# Edits to a nanobody against 4-hydroxybenzoyl-CoA thioesterase

The target is 4-hydroxybenzoyl-CoA thioesterase from Planctomycetales, and the binder is a nanobody. The structures and binding outcomes below all come from computer prediction, and none has been measured. Residues are numbered sequentially along each chain shown.

Target sequence: MPKVFTTARRVEFCETDAAGIAHFASLLCYMEQAEHSFWRSLGKSVVEPLEGGYHLSWPRVHVSCDYKGAARFEDELTVTVEIEKLGTKSITYRFTISSPQTPVAVGKVVAVCCRVKAGEPLESQPIPPELSQQLREFVADPE

Starting nanobody: EVQLVESGGGLVQAGGSLRLSCVASGIRIHGLPFAWYRQPPGNERDWVATIQHDSTHYADSVKGRFTVSRDNAKNTLYLQMNSLEPEDTATYYCWDLVREIWGQGTLVTVSS

Co-folded model of the target and the binder:
């Protein structure tokens, strides 16, 4: 069975609207924060160094979020990170956000593996083999 | 396909204890949020407890008496119910918060 990464966070006042409900844009930030925590759990950074003075970069080519329920100020949320699909040059993430009593949102983010070096154009590349091996353990079932 | 199967329900005297199990298949439960709900006869499902990666949460009516836990090696969630009262009589359901999947339920009857 695949591994699933989870992280927790509390809804803070600055993330809510006038009704005390987490703004829809805050949910996207929670997903990105969870992605960064996921990378740290692998012992890596989203700007991981590569050979030749390059480092990784992960442009987003798709972002979506299906809203299921409200997250309110002070709620303790669980954010899960699963890999729905692992391509040669891309990662399709599935994020799930929940409070103790209700599903809050399901998100999908497609990121493309690129390399960056000063003075050169951003270029897509295959995911480094070591990283690809680590990520494969987290590929979720299709359902 | 993800499936949840509850067991451990039965008839118990007031003041007694019971441990419910929820065995998951098709998904690894480690770190994932799961909840227990209960449906008293003729009533709606009420939230009982949730286990998250780092924390547990309980309804006020069961706090201090019920404990939710998991055994990752057996892919099983538990609800330990102590100091049972007749008001705890219900069908108890395990719920996967991520995939929104319910188990079939297990009946707990608490007699006076």
């Amino acid at each position: 069975m695949p591994k699933v990464f989870t992280t927790a966070r509390r809804v803070e006042f600055c993330e809510t609207d006038a009704a005390g409900i987490a703004h829809f844009a805050s949910l996207l930030c929670y997903m990105e924060q969870a992605e960064h925590s996921f990378w740290r759990s692998l012992g890596k950074s989203v700007v991981e160094p590569l050979e030749g003075g390059y480092h990784l970069s992960w442009p987003r080519v798709h972002v979506s979020c299906d809203y299921k329920g409200a997250a309110r100020f002070e709620d303790e949320l669980t954010v899960t990170v699963e890999i729905e699909k692992l391509g040669t040059k891309s990662i399709t993430y599935r994020f799930t956000i929940s409070s103790p009593q209700t599903p809050v949102a399901v998100g999908k983010v497609v990121a493309v593996c690129c390399r960056v070096k000063a003075g050169e154009p951003l270029e897509s590349q295959p995911i480094p083999p070591e990283l690809s091996q680590q990520l494969r353990e987290f590929v979720a079932d299709p359902e | 396909e993800v499936q949840l199967v509850e067991s451990g329900g039965g008839l118990v005297q007031a003041g007694g204890s019971l441990r419910l199990s929820c065995v998951a298949s098709g998904i690894r439960i480690h770190g994932l949020p799961f909840a227990w709900y209960r449906q008293p006869p003729g009533n709606e499902r009420d939230w009982v407890a949730t286990i998250q990666h780092d924390s547990t949460h309980y309804a006020d009516s069961v706090k201090g008496r019920f404990t939710v836990s998991r055994d990752n090696a057996k892919n099983t969630l538990y609800l330990q119910m102590n100091s049972l009262e007749p008001e705890d009589t219900a069908t108890y359901y395990c719920w996967d918060l991520v995939r929104e999947i319910w188990g079939q339920g297990t009946l707990v009857t608490v007699s006076s």

## Round 1: T50S and H53I

The starting nanobody is the first incumbent. Two CDR2 edits arrive together. In the binder, T50 rests against the target's P100 and its side chain hydrogen-bonds to the P100 backbone, while H53 lies against the target's T6. What happens when T50 loses a methyl group and H53 becomes a purely hydrophobic side chain?

Result: The double edit is predicted to bind better, and it becomes the incumbent. S50 keeps both of T50's interactions with P100. I53 reaches more of the target than H53 did, touching T6, T7, A8 and T78. A greasy side chain may suit the methyl groups on these residues, but the edits came as a pair, so neither can be given the credit.

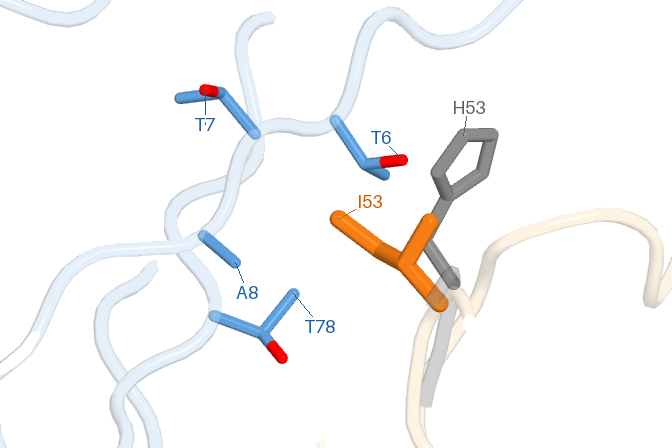
Close-up of the binder edit H53I, with the old side chain gray, the new one orange, and target residues T6, T7, A8 and T78 blue. Dashes in these pictures mark polar contacts in a single prediction; the description keeps to bonds found in a majority of the models.

## Round 2: G31R

G31 sits in CDR1 and has no side chain to offer. Its backbone makes a hydrogen bond to the target's T6. Does a long, positively charged side chain add anything here?

Result: Predicted binding is improved, and G31R joins T50S and H53I in the incumbent. The backbone hydrogen bond to T6 remains. The new arginine side chain lies against T6 and adds hydrogen bonds to it, including one to its backbone. The likely reason is this extra polar contact, which glycine cannot supply.

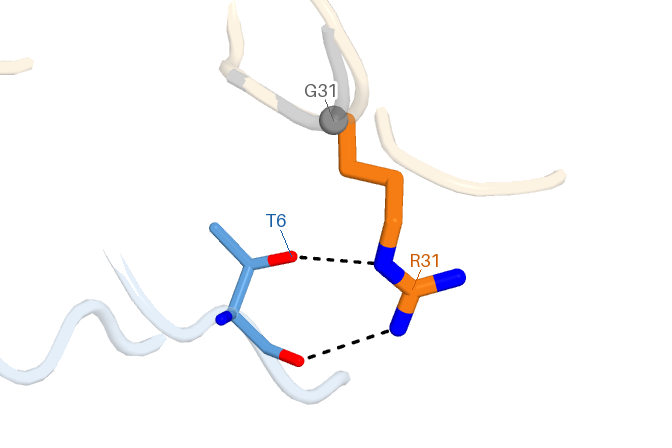
Close-up of the binder edit G31R beside target residue T6.

## Round 3: L97M

L97 is in CDR3, where it sits against the target's T102 and P103. Methionine is also hydrophobic, but longer and more flexible. Can it take over the same spot?

Result: L97M is expected to be a weaker binder, so the incumbent stays as it was. M97 touches Q101 and T102 but no longer P103, and the neighboring E100 loses its close packing with the target's K68. Leucine's more compact shape may simply fit this spot better.

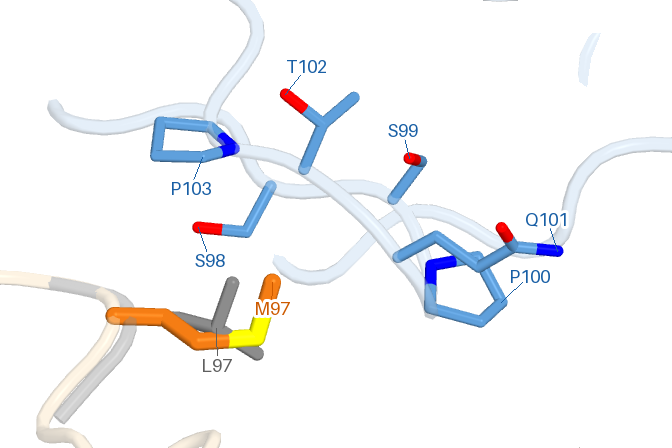
Close-up of the binder edit L97M, with target residues S98, S99, P100, Q101, T102 and P103.

## Round 4: R28D

R28, in CDR1, rests its long side chain against the target's M1. The edit to aspartate shortens the side chain and turns its charge from positive to negative. How much does the edge of the interface depend on what was there?

Result: The edit is expected to hurt badly, and the incumbent is kept. D28 has almost no contact with M1. Elsewhere, Q52 in the binder loses its side-chain hydrogen bond to the backbone of the target's E76. A short, charged side chain is probably a poor partner for a hydrophobic methionine, though that alone may not account for so large a drop.

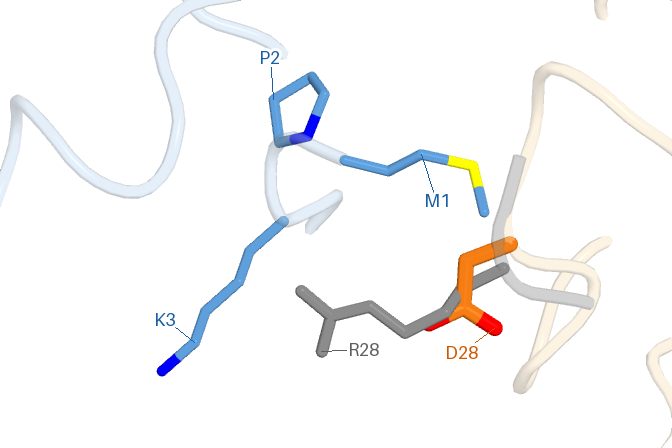
Close-up of the binder edit R28D, with target residues M1, P2 and K3.

## Round 5: V98L

V98 lies in CDR3 against the target's T96. Leucine keeps the hydrophobic character and adds a single carbon. Is there room for it?

Result: V98L is predicted to bind much worse, and the incumbent stands. L98 still touches T96 and reaches T80 as well, so the list of contacts grows while the prediction falls. The contacts do not explain this. One possibility is that the added bulk is poorly accommodated.

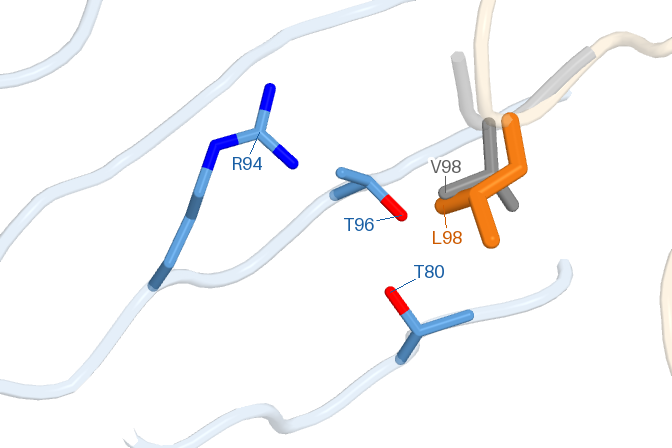
Close-up of the binder edit V98L, with target residues T80, R94 and T96.

## Round 6: L97Y

The edit returns to L97, which in the incumbent still touches T102 and P103 of the target. Tyrosine is larger and aromatic, and its hydroxyl can form hydrogen bonds. Does the extra reach pay?

Result: Predicted binding is reduced, and L97 stays. Y97 does gain local contacts: it touches S98, T102 and P103 and hydrogen-bonds to the P100 backbone. The binder's W47 also engages P100, and V98 reaches T80. Against this, R31 loses its contact with T6 and its side-chain hydrogen bond to the T6 backbone, and Q52 loses its bond to the E76 backbone. The larger ring may be accommodated only at the expense of CDR1 and CDR2.

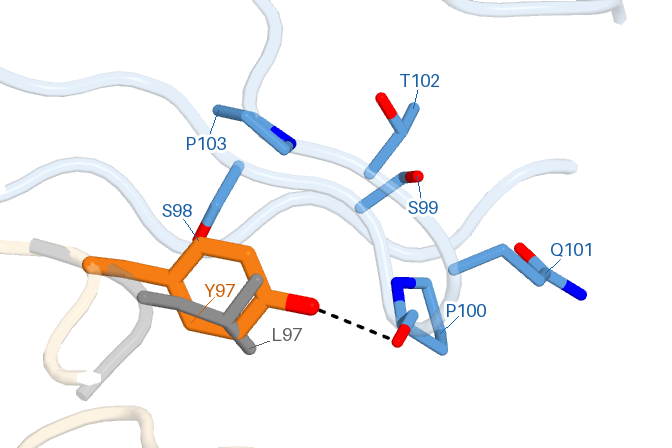
Close-up of the binder edit L97Y, with target residues S98, S99, P100, Q101, T102 and P103.

## Round 7: R28T and I53L

This round pairs a CDR1 edit with a CDR2 edit. R28 rests against the target's M1, and I53 covers T6, T7, A8 and T78. Threonine is short and uncharged, while leucine is the same size as isoleucine but branches differently. Do the two positions tolerate these swaps?

Result: The pair is expected to be a much weaker binder, and neither edit is carried forward. T28 hardly meets M1. L53 keeps T6 and T7 but loses A8 and T78, and R31 gives up part of its hold on T6. Lost reach at position 28 is one plausible cause, but the pairing leaves each edit's share unknown.

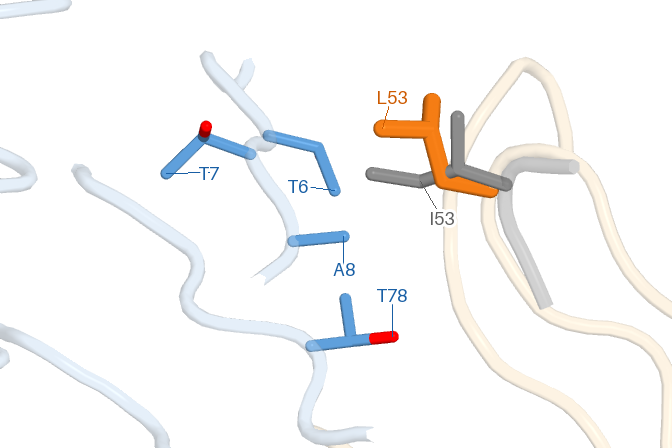
Close-up of the binder edit I53L, with target residues T6, T7, A8 and T78.

## Round 8: R28W

R28 is again the edited residue, with its side chain against M1 of the target. Tryptophan is large and aromatic, and it carries no charge. Does position 28 need arginine's positive charge?

Result: Predicted binding is essentially unchanged, so the incumbent keeps R28. W28 also rests against M1. The likely reading is that a side chain big enough to cover M1 will serve here, with or without a charge.

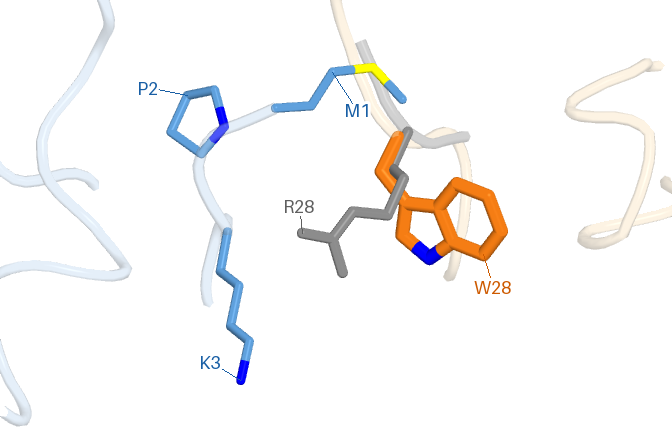
Close-up of the binder edit R28W, with target residues M1, P2 and K3.

## Round 9: L97G

Here L97, seated against T102 and P103 of the target, is cut back to glycine, which has no side chain. How much does the interface rely on leucine at this point in CDR3?

Result: L97G is predicted to bind far worse, and the incumbent remains. G97 has only a faint contact with T96. Its neighbors suffer too: V98 no longer rests against T96, and E100 loses its packing against K68 and P103. New contacts from P33 to T80 and from W47 to P100 do not make up for this. Losing the hydrophobic side chain is the probable cause, perhaps made worse by glycine's flexibility.

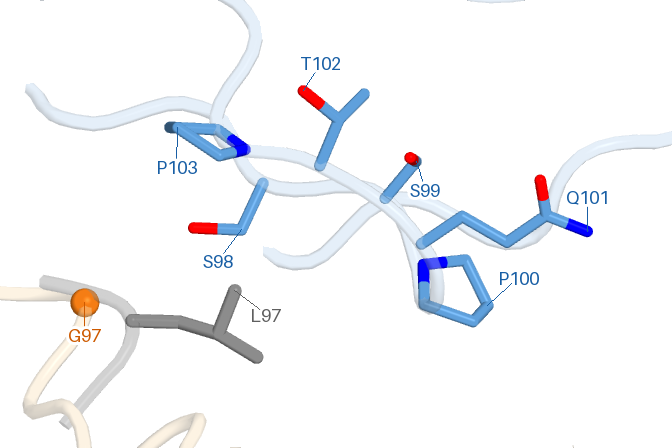
Close-up of the binder edit L97G, with target residues S98, S99, P100, Q101, T102 and P103.

## Round 10: I27M

I27 sits in CDR1 at the rim of the interface, with only marginal contact to the target's M1. Can a longer, more flexible hydrophobic side chain make more of that neighbor?

Result: No real change in binding is predicted, and I27 is retained. M27 has the same marginal contact with M1. A swap between two hydrophobic residues that scarcely meet the target would be expected to matter little.

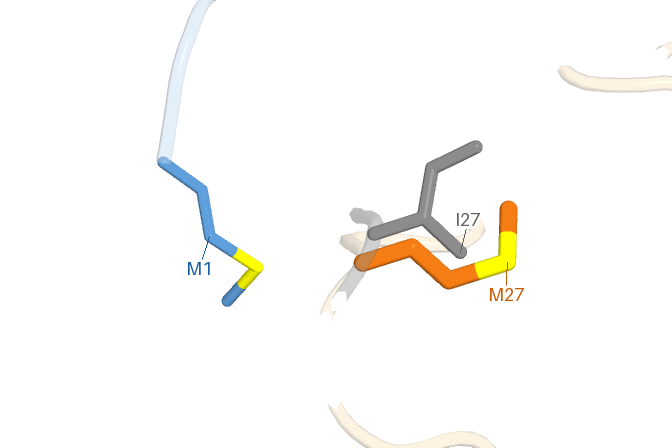
Close-up of the binder edit I27M, with target residue M1.

## Round 11: L97W

L97, still in contact with T102 and P103 of the target, is now replaced by tryptophan, the largest natural side chain. Can a broad aromatic surface make better use of this region?

Result: The edit is expected to hurt a great deal, and the incumbent keeps L97. W97 touches S98, Q101, T102 and P103, more residues than leucine does, and W47 and V98 gain contacts as well. Meanwhile, R31 loses its side-chain hydrogen bonds to T6 and its contact there. The probable problem is bulk, which wins contacts locally but seems to unsettle the fit elsewhere.

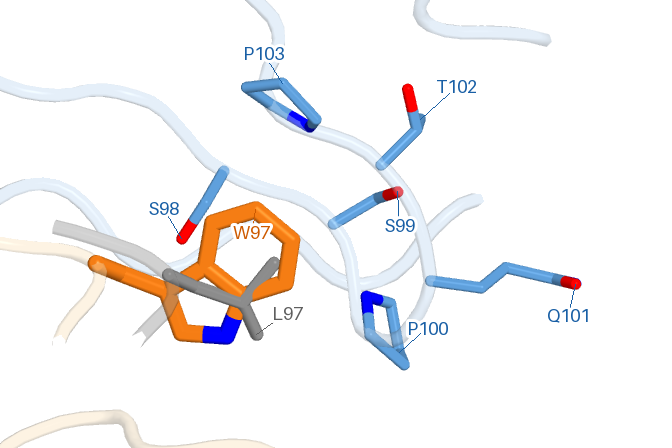
Close-up of the binder edit L97W, with target residues S98, S99, P100, Q101, T102 and P103.

## Round 12: R31H

R31 holds the target's T6 through a backbone hydrogen bond, side-chain hydrogen bonds and direct contact. Histidine is shorter, but it is still polar and can form hydrogen bonds. Is that enough?

Result: R31H is expected to be a weaker binder, so R31 stays in the incumbent. H31 keeps the backbone hydrogen bond and still lies against T6, but the side-chain hydrogen bonds are gone. Histidine's shorter reach is a likely reason.

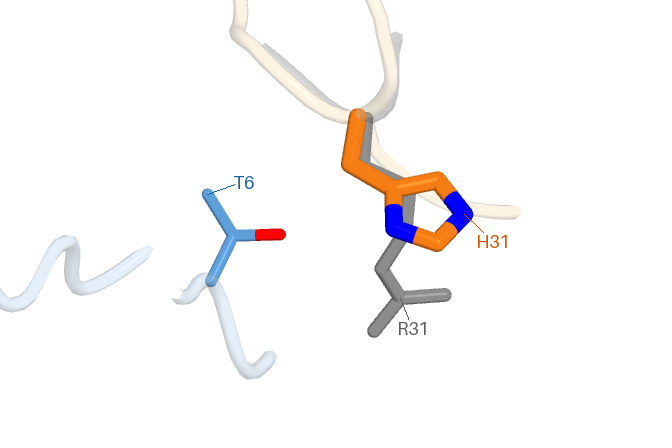
Close-up of the binder edit R31H, with target residue T6.

## Round 13: W95M

W95 is a CDR3 residue that sits against the target's P103. Methionine is slimmer and more flexible, yet still hydrophobic. Does this spot need the large aromatic ring?

Result: Predicted binding is improved, and W95M joins T50S, H53I and G31R in the incumbent. M95 still rests against P103. Around it, W47 now touches P100 and hydrogen-bonds to its backbone, and H57 gains a hydrogen bond to E76, although R31 loses some packing against T6. The smaller side chain may let its neighbors settle closer to the target.

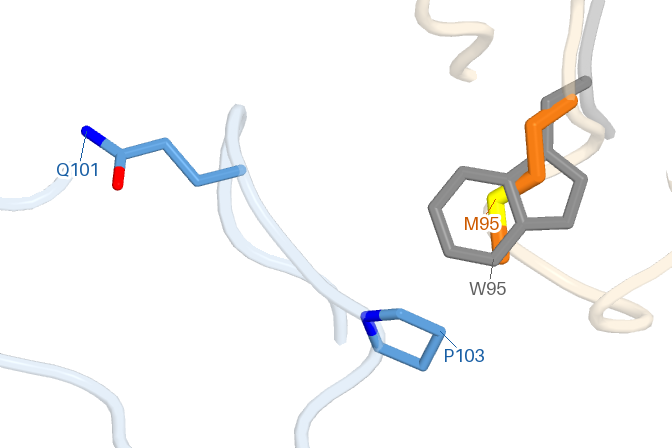
Close-up of the binder edit W95M, with target residues Q101 and P103.

## Round 14: S50N and S55Y

Two CDR2 serines change together. S50 touches the target's P100 and hydrogen-bonds to its backbone through the side chain, and S55 hydrogen-bonds to E76. Asparagine and tyrosine can both form hydrogen bonds, but both are larger. Is there space for them?

Result: The double edit is predicted to bind far worse, and both serines stay. The predicted placement of this variant is too uncertain for new contacts to be read from it. Added bulk where small side chains sat is a reasonable suspicion, but the round cannot show which edit does the harm.

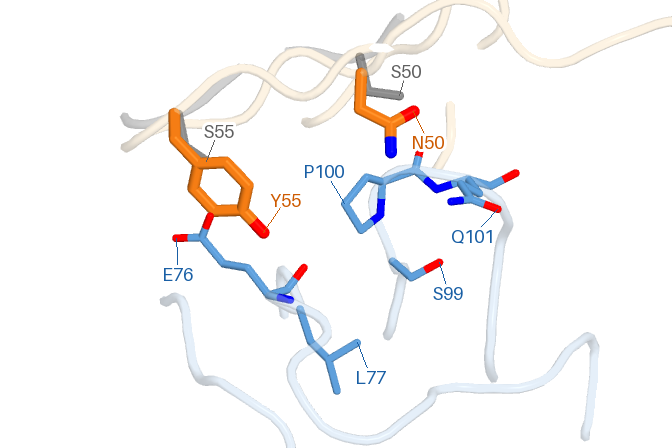
Close-up of the binder edits S55Y and S50N, with the variant laid onto the earlier design's pose, and target residues E76, L77, S99, P100 and Q101.

## Round 15: I53A

I53 spreads across T6, T7, A8 and T78 of the target. Alanine removes most of that side chain. How much does the predicted binding depend on it?

Result: Predicted binding is about the same, and the incumbent keeps I53. A53 has no lasting contact with the target, and R31 loses its hydrogen bonds to T6, while H57 gains contact with E76. The contacts do not explain why so little changes. The result also casts doubt on I53's broad contact as the source of the gain in Round 1.

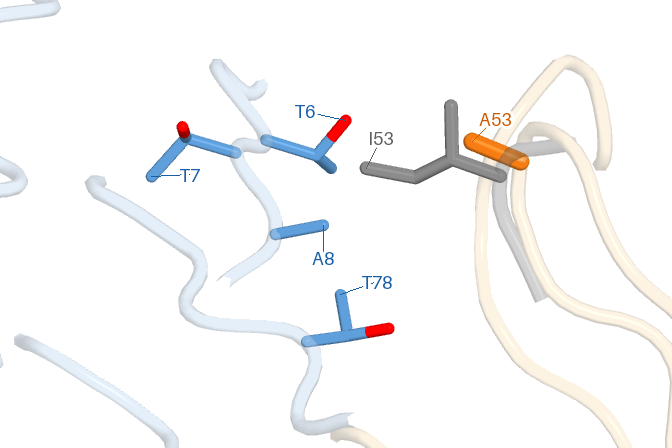
Close-up of the binder edit I53A, with target residues T6, T7, A8 and T78.

## The final design

The overall best is the incumbent from Round 13, carrying T50S, H53I, G31R and W95M. It is predicted to bind far better than the starting nanobody.

Final nanobody: EVQLVESGGGLVQAGGSLRLSCVASGIRIHRLPFAWYRQPPGNERDWVASIQIDSTHYADSVKGRFTVSRDNAKNTLYLQMNSLEPEDTATYYCMDLVREIWGQGTLVTVSS

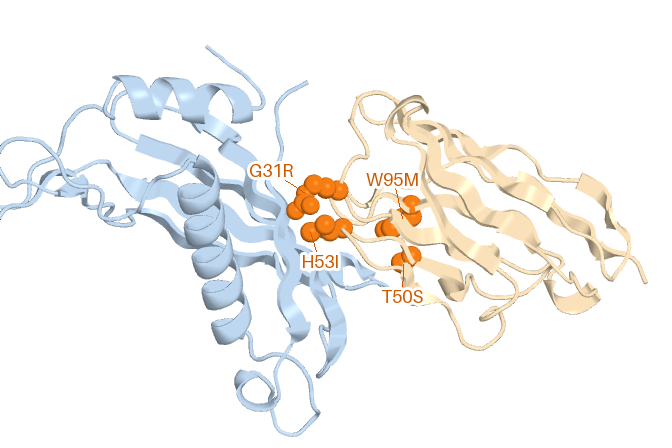
The whole final complex, with the target pale blue, the binder pale orange, and the side chains that differ from the start shown as orange spheres.

## What this target wants from a binder

The predictions favor a compact hydrophobic core in CDR3. Position 97 is the most thoroughly tested, and leucine beats methionine, tyrosine, tryptophan and glycine there, so the spot seems to want a side chain of middling size against T102 and P103. Position 98 favors valine over leucine against T96. At position 95, methionine is preferred to tryptophan beside P103. Larger side chains in this loop can touch more of the target and still be predicted to bind worse, so a longer contact list is not a reliable guide.

In CDR1, position 31 favors arginine over glycine and histidine, probably for its side-chain hydrogen bonds to T6. That explanation stays tentative, because I53A loses those bonds with no predicted cost. Position 28 seems to want a side chain large enough to cover M1. Arginine and tryptophan do equally well, aspartate is strongly disfavored, and threonine is suspect, though it was tried only alongside I53L. Position 27 appears to matter little, at least between isoleucine and methionine.

In CDR2, the predictions favor keeping small serines at positions 50 and 55, near P100 and E76. Replacing both with larger residues is sharply unfavorable, but the blame cannot be divided. Position 53 looks more forgiving, since alanine does about as well as isoleucine.

R99 and E100 form salt bridges with the target's E82 and K68 in the final model. Neither was edited, so their importance is untested, but keeping these charge pairs is the cautious choice. Overall, the predictions favor modest hydrophobic side chains in CDR3, a long polar one facing T6, good cover over M1, and no added bulk where the fit already looks close.